The target is a bacterial addiction module antidote protein of the HigA family.

Target sequence: MDKELADIHPGEILFEDFLKPMNLSAYKLAKDTKIDPKRISDIVHGRRAISVDTALRFSQYFGNSAEFWLNIQNHFDLEQKKKELKKELKEIRRFIPIEKAS

Starting nanobody, numbered sequentially along the chain: QVQLQESGGGLVQPGGSLRLSCAASGSIASINLLGWYRQPPGKQREWVATILRNGLINYADSVKGRFAISRDNAKNTVYLQMNDLKPEDTAVYYCNAFSRKVNSWGQGTQVTVSS

Here is the predicted structure of the unmutated complex.
């Protein structure tokens, strides 16, 4: 039956749509953005989130917006968290304001 | 496994406009990232524009305000409207479709901007 598409970690987009087509190594990216190479490797392999600091550095380097990276990261995090908290969120009752008739 | 075919390139004078099309062999509605890249003569391929499945759009600084990416899911086509073209926009333009099981590139279409 229909399957929800898996959300893509922003590190996969970094590798497949920026590094690979531009023939740019993770090491050169790290050096040029002054980010620890281990952090870049962890991002590319989906083990580390793109922080605001990193998104700003990437936006300066690639010429895109920091919001590009952060929106992808936020979407990934939100979808993962929805799965984790599905039952707990259902136990939170919607706030319903009391409106007085005039 | 989506196959992509670009069209609409050509020779144009500075200040002119072109509209590139990228026809997909299958549905693009569920593809996470659709984009345009370009390779100027003697240079490496560079990113131009991206449209995500959730509707977010981003452009390289060098094309902001001049280029517009769009998609037509009914026609399985991605577009790049290029206005106010400059000699530095001269390149082969490539369409890209990316999702978990798809990483497809077109063969490219030449855009030449010369006075």
């Amino acid at each position: 039956m229909d399957k929800e598409l898996a959300d893509i970690h922003p590190g996969e987009i970094l590798f497949e749509d920026f590094l690979k087509p531009m023939n740019l190594s993770a090491y050169k990216l790290a050096k040029d953005t002054k980010i620890d190479p281990k952090r870049i490797s962890d991002i590319v392999h989906g083990r580390r989130a793109i922080s605001v600091d990193t998104a700003l550095r990437f936006s300066q380097y690639f010429g895109n917006s920091a919001e590009f990276w952060l929106n992808i990261q936020n979407h990934f995090d939100l979808e993962q968290k929805k799965k984790e908290l599905k039952k707990e969120l259902k136990e939170i009752r919607r706030f319903i304001p009391i409106e007085k008739a005039s | 496994q989506v196959q992509l075919q670009e069209s609409g390139g050509g020779l144009v004078q500075p200040g002119g406009s072109l509209r590139l099309s990228c026809a997909a062999s299958g549905s693009i509605a569920s593809i996470n990232l659709l984009g345009w890249y370009r390779q100027p003569p003697g240079k490496q391929r560079e990113w131009v524009a991206t449209i995500l499945r959730n509707g977010l759009i981003n452009y390289a600084d060098s094309v902001k305000g001049r280029f517009a990416i769009s998609r037509d899911n009914a026609k399985n086509t991605v577009y790049l409207q290029m206005n106010d073209l400059k000699p530095e926009d001269t390149a082969v333009y490539y369409c890209n479709a990316f999702s978990r099981k798809v990483n497809s590139w077109g063969q490219g279409t030449q855009v030449t901007v010369s006075s």

All structures and outcomes here are computed predictions, not measurements.

## Design 1: N58D/N103Y

Binder N58, in CDR2, hydrogen-bonds to target S65 and rests against target F68, while binder N103, in CDR3, hydrogen-bonds to target E16. After N58D/N103Y, predicted binding remains comparable. The variant cannot be placed reliably on the target, so the fate of those bonds is unknown. Only improvements are carried forward, and the starting nanobody remains the parent sequence.

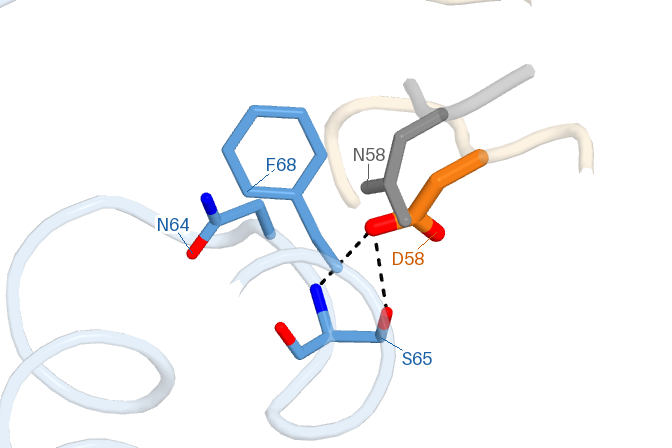
N58D beside target N64, S65 and F68, with the old side chain gray, the new one orange and target residues blue. These views use one predicted model apiece and draw its polar contacts as dashes; only those that persist from model to model count as bonds in the text.

## Design 2: R100I

R100I puts a branched hydrocarbon side chain in place of a CDR3 arginine that contacts target A6. The prediction is a regression from the parent sequence. No dependable pose emerges, but the position may prefer a long, flexible or positively charged residue.

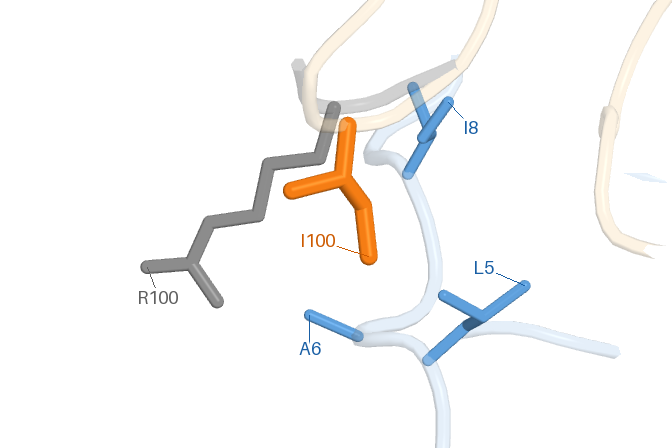
R100I overlaid on the parent pose, with target L5, A6 and I8.

## Design 3: S30T/N96I

Binder S30, in CDR1, lies against target L5, and binder N96, in CDR3, only grazes target D17. S30T/N96I appears detrimental to predicted binding. Both replacements add branching next to the backbone, which the loops may accommodate poorly, but the new contacts are uncertain and neither change is tested alone.

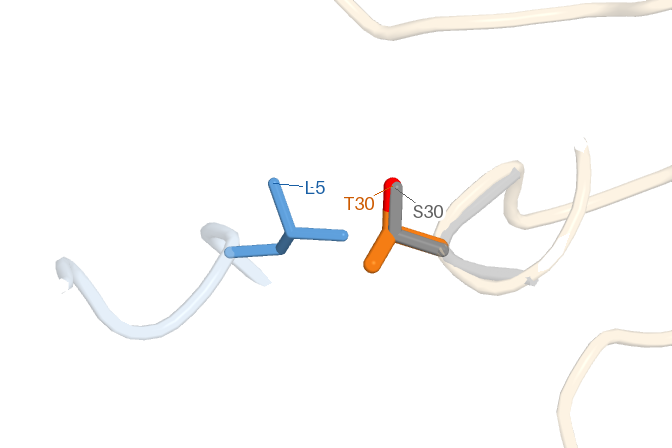
S30T overlaid on the parent pose, with target L5.

## Design 4: F98Y

F98Y adds a hydroxyl to a CDR3 ring that sits against target I8, E12 and E16. Carrying it, the nanobody is predicted to bind like the parent sequence. The tyrosine keeps those contacts and hydrogen-bonds to target E12, and binder N103 gains a bond to the backbone of target E16. Losses elsewhere may cancel these gains: binder S30 leaves target L5, binder T50 leaves target F68, and binder N58 loses its bond to target S65.

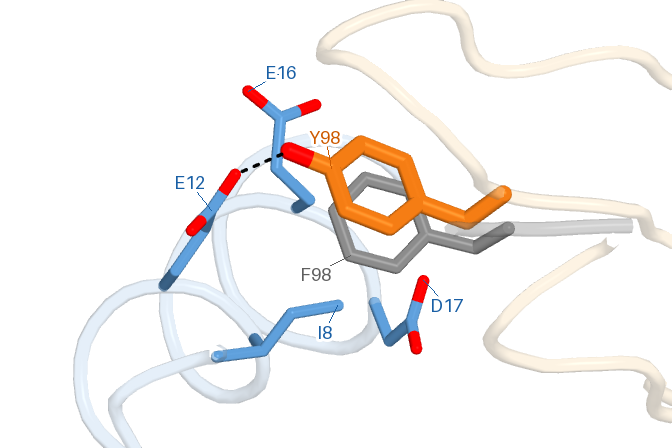
F98Y with target I8, E12, E16 and D17.

## Design 5: L33G/R100K

L33G removes a CDR1 side chain that contacts target I13, and R100K substitutes another positive residue for the arginine touching target A6. Predicted affinity shows a large improvement, and this design becomes the parent sequence.

The nanobody shifts on the target. Its G33 has no persistent contact, while the backbone of its K100 hydrogen-bonds to target E12. Binder N32 and Y37 gain hydrogen bonds to target E12 and D17, respectively, and binder W47 meets target M22. Binder S30 and T50 part from target L5 and F68, and the bond from binder N58 to target S65 disappears. Removing the leucine may let the nanobody settle more favorably, although the two replacements cannot be credited separately.

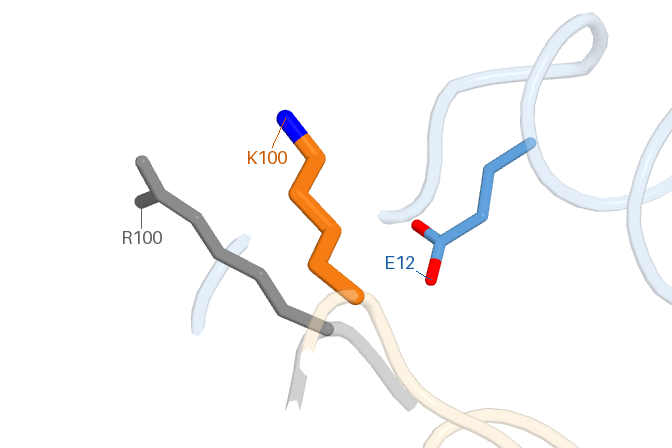
R100K near target E12, with the earlier binder overlaid on the new pose.

## Design 6: L56Q

Binder L56, in CDR2, rests on N71 and I72 of a target helix. After L56Q, predicted binding deteriorates sharply, and the arrangement of the complex is uncertain. A polar amide is probably a poor substitute for a compact, branched hydrocarbon beside the target isoleucine.

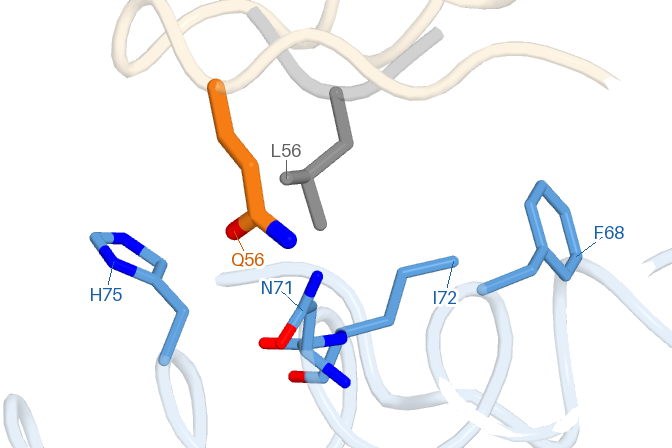
L56Q with target F68, N71, I72 and H75.

## Design 7: N54Q/F98V

N54Q lengthens a CDR2 residue that brushes target I8 and H75. F98V shrinks the CDR3 residue that now lies against target I13, E16 and D17. The computed result is a large regression from the parent sequence, with no trustworthy pose. Valine may be too short to reach the target helix, but N54Q could also be responsible.

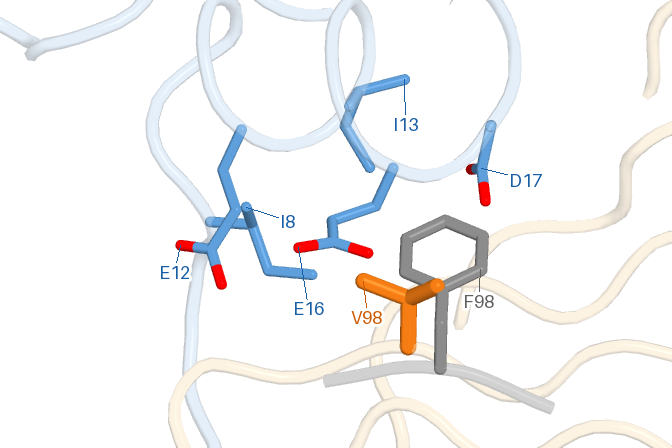
F98V with target I8, E12, I13, E16 and D17.

## Design 8: S99D

Binder S99, in CDR3, makes only glancing contact with target E12 and E16. S99D appears strongly detrimental to predicted binding. The aspartate cannot be located with confidence, but repulsion is a plausible cause, since the replacement brings a negative charge toward two glutamates.

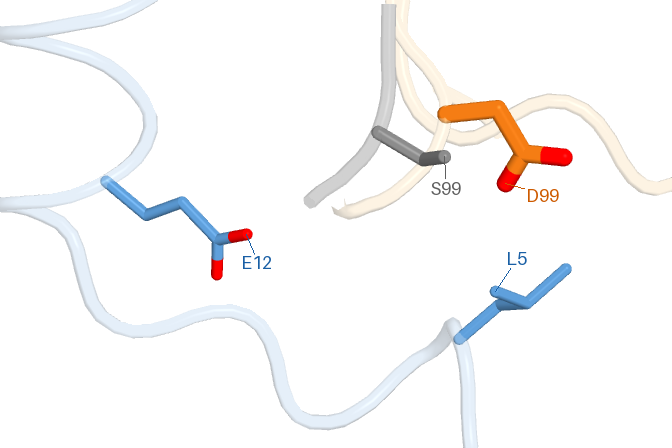
S99D with target L5 and E12.

## Design 9: L52M/L56M

In CDR2, binder L52 contacts target I13, F68 and I72, and binder L56 contacts target N71 and I72. Carrying L52M/L56M, the nanobody is expected to bind far worse than the parent sequence, and its placement is unresolved. Methionine is hydrophobic but unbranched and more flexible, which suggests that leucine's shape matters at one or both positions.

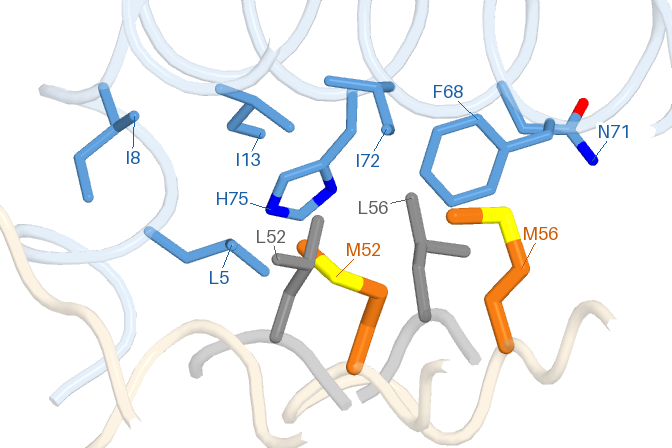
L52M/L56M with target residues including I13, F68, N71 and I72.

## Design 10: L52G

L52G removes the binder side chain that meets the hydrophobic cluster of target I13, F68 and I72. Predicted affinity declines steeply from that of the parent sequence. There is no reliable model of the new contacts, but glycine would probably leave a gap at the cluster and could also loosen CDR2.

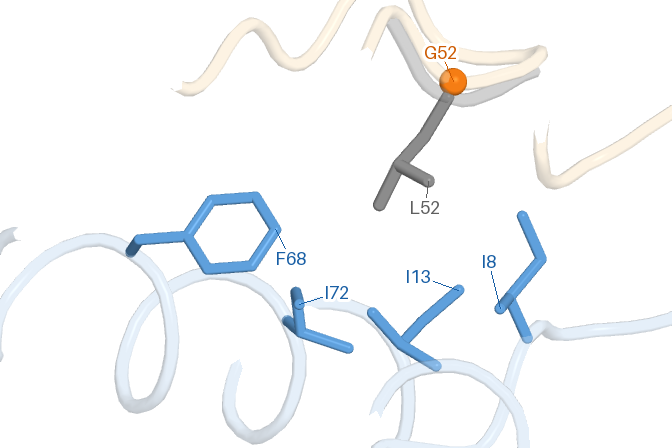
L52G overlaid on the parent pose, with target I8, I13, F68 and I72.

## Design 11: F98L

F98L exchanges the binder's aromatic ring against target I13, E16 and D17 for a smaller aliphatic group. The replacement strengthens the modelled interaction and joins L33G/R100K in the parent sequence.

Leucine keeps the same target partners. Binder N32 gains a hydrogen bond to target E16, binder Y37 contacts target M22, and the backbone of binder S99 hydrogen-bonds to target K20. Leucine may retain enough reach to cover the helix, which valine perhaps lacks, while letting its neighbors approach more closely than an aromatic ring does.

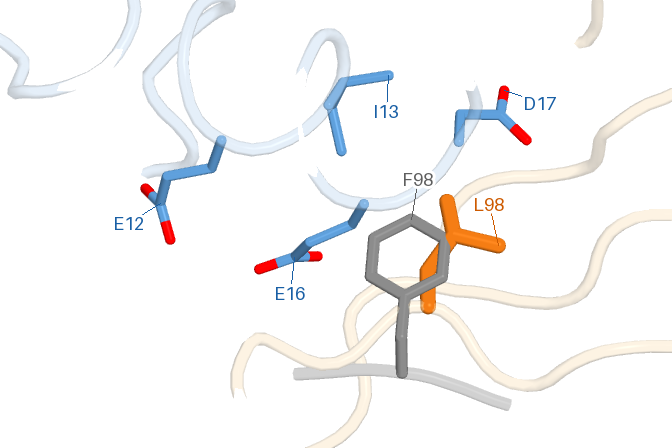
F98L with target E12, I13, E16 and D17.

## Design 12: L52F

L52F enlarges the binder leucine seated against target I13, F68 and I72. It is predicted to weaken the interaction greatly, and it yields no convincing pose. The ring may be too bulky for the site. Together with the glycine and paired methionine designs, this suggests a need for close steric fit as well as hydrophobicity.

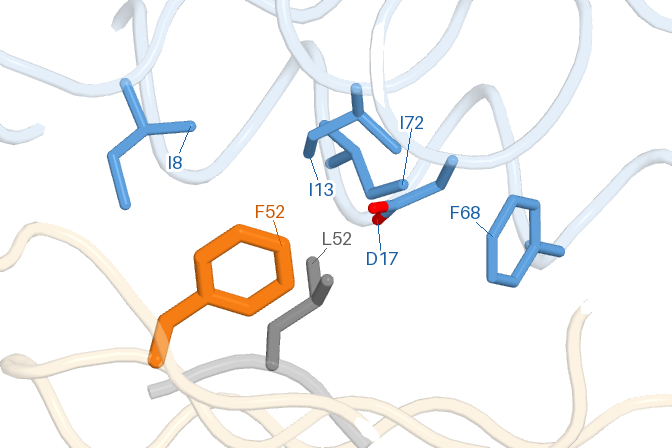
L52F with target I8, I13, D17, F68 and I72.

## Design 13: R53H/Y59K

In CDR2, binder R53 lies against target L5 and I8, while binder Y59 skims target G63 and N64. After R53H/Y59K, predicted binding deteriorates. Both new residues keep the contacts of their predecessors, and binder K100 even gains a salt bridge with target E12. The contacts therefore do not explain the decline, and it cannot be assigned to either replacement.

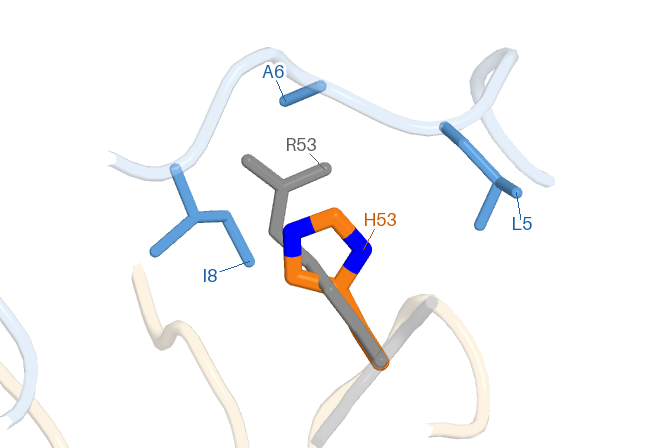
R53H with target L5, A6 and I8.

## Design 14: A29L

A29L enlarges a CDR1 residue in marginal contact with target K3. The prediction is essentially unchanged from the parent sequence, and the replacement is not kept. Leucine only grazes target L5, so it probably buries too little surface at this edge of the interface to matter.

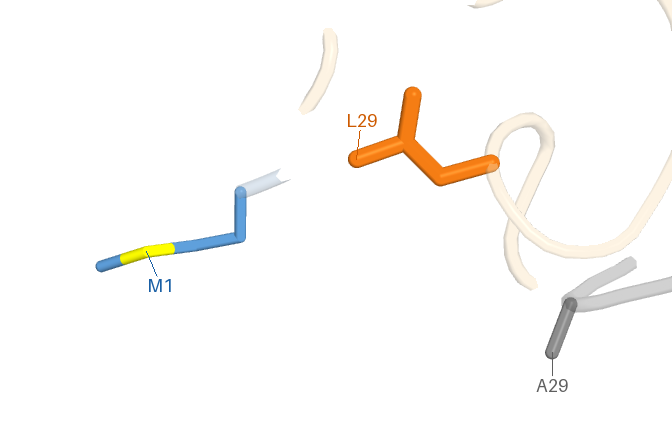
A29L near target M1, with the earlier binder overlaid on the new pose.

## Design 15: I57P

Binder I57, in CDR2, scarcely reaches target F68. I57P appears highly detrimental to predicted binding. Proline makes no lasting target contact, and binder L52, R53 and L56 lose their contacts with target F68, L5 and N71, respectively. Because proline restricts the backbone and lacks an amide hydrogen, it likely distorts the segment that positions these side chains.

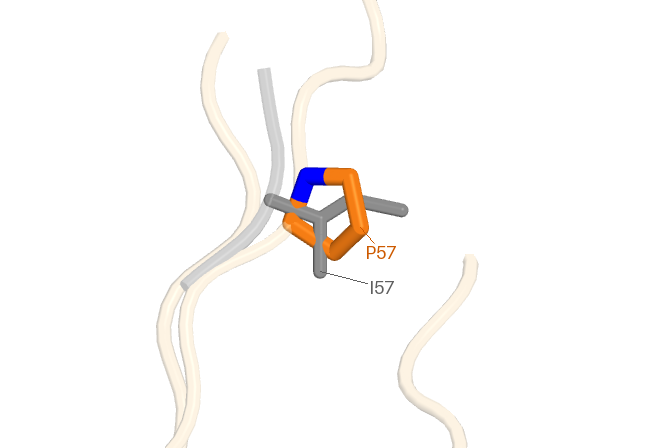
I57P with the earlier binder overlaid on the new pose and no target residue near enough to draw.

## Design 16: T50D

Binder T50, in CDR2, touches target D17 and hydrogen-bonds to it. Carrying T50D, the nanobody is predicted to bind worse than the parent sequence. The aspartate stays against target D17, placing two negative charges together where a hydrogen bond had been. This probably outweighs the packing gained between binder N32 and target E16.

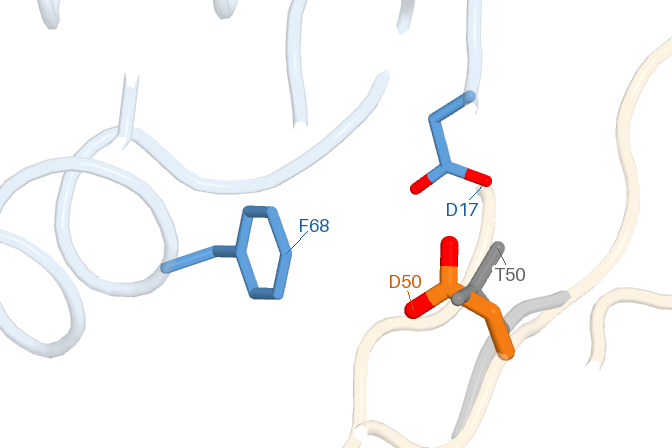
T50D with target D17 and F68.

## Design 17: N54S

N54S shortens the CDR2 asparagine that lightly touches target I8 and H75. Computed affinity falls far below that of the parent sequence, and the pose is indeterminate. Such slight contacts do not account for the loss. Asparagine may support the CDR2 turn, which would also fit the result for N54Q/F98V.

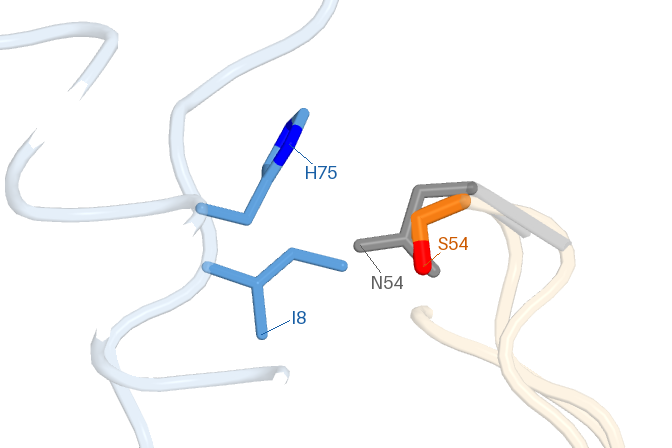
N54S overlaid on the parent pose, with target I8 and H75.

## Design 18: R53N

R53N substitutes a short, neutral amide for the binder arginine resting on target L5 and I8. The replacement greatly weakens the modelled interaction and leaves the new contacts uncertain. Asparagine may be too small to cover these hydrophobic residues, which both arginine and histidine reach. Loss of positive charge may contribute.

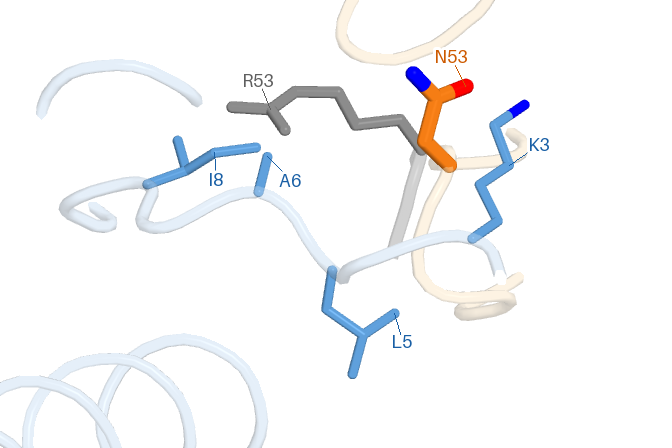
R53N with target K3, L5, A6 and I8.

## Final design and predicted preferences

The best sequence is design 11, which carries L33G/F98L/R100K. It is predicted to bind far better than the starting nanobody, with moderate confidence in the modelled interface.

Final sequence: QVQLQESGGGLVQPGGSLRLSCAASGSIASINGLGWYRQPPGKQREWVATILRNGLINYADSVKGRFAISRDNAKNTVYLQMNDLKPEDTAVYYCNALSKKVNSWGQGTQVTVSS

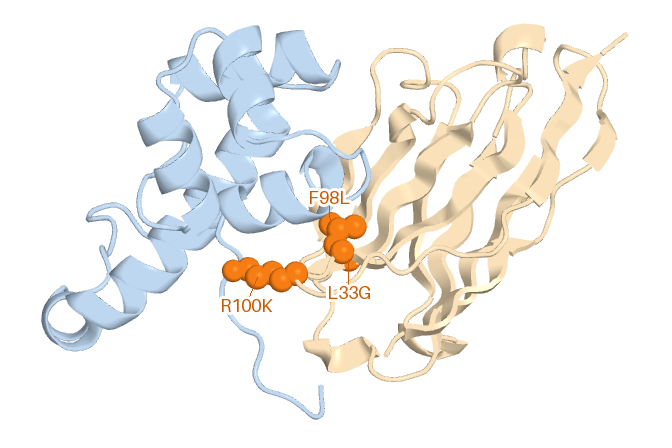
The final complex, with the target pale blue, the binder pale orange and the side chains that differ from the start as orange spheres.

The predictions favor a closely fitted CDR2 over the target's hydrophobic surface. Binder L52 covers target I13, F68 and I72, binder L56 covers target N71 and I72, and the long side chain of binder R53 lies on target L5 and I8. Binder N58 adds contact with target N64 and F68.

Along the acidic target helix, the predictions favor a medium-sized aliphatic residue, leucine, at binder position 98, with neutral hydrogen-bonding groups nearby. Binder N32 bonds to target E16, and binder Y37 and T50 bond to target D17. Binder G33 and K100 are favored as a pair, although neither is a principal contact in the final model.

The framework also contributes, though no replacement tests it. Binder Y37 and W105 meet target P21, binder W47 meets target F18 and N64, and binder D61 shares a backbone hydrogen bond with target G63.

On the binder, the predictions argue against aspartate at positions 50 and 99, departures from leucine at 52 and 56, a short side chain at 53, loss of asparagine at 54 and proline at 57. Positions 54, 57 and 99 hardly touch the target when replaced, so light contact alone does not mark a residue as safe to change.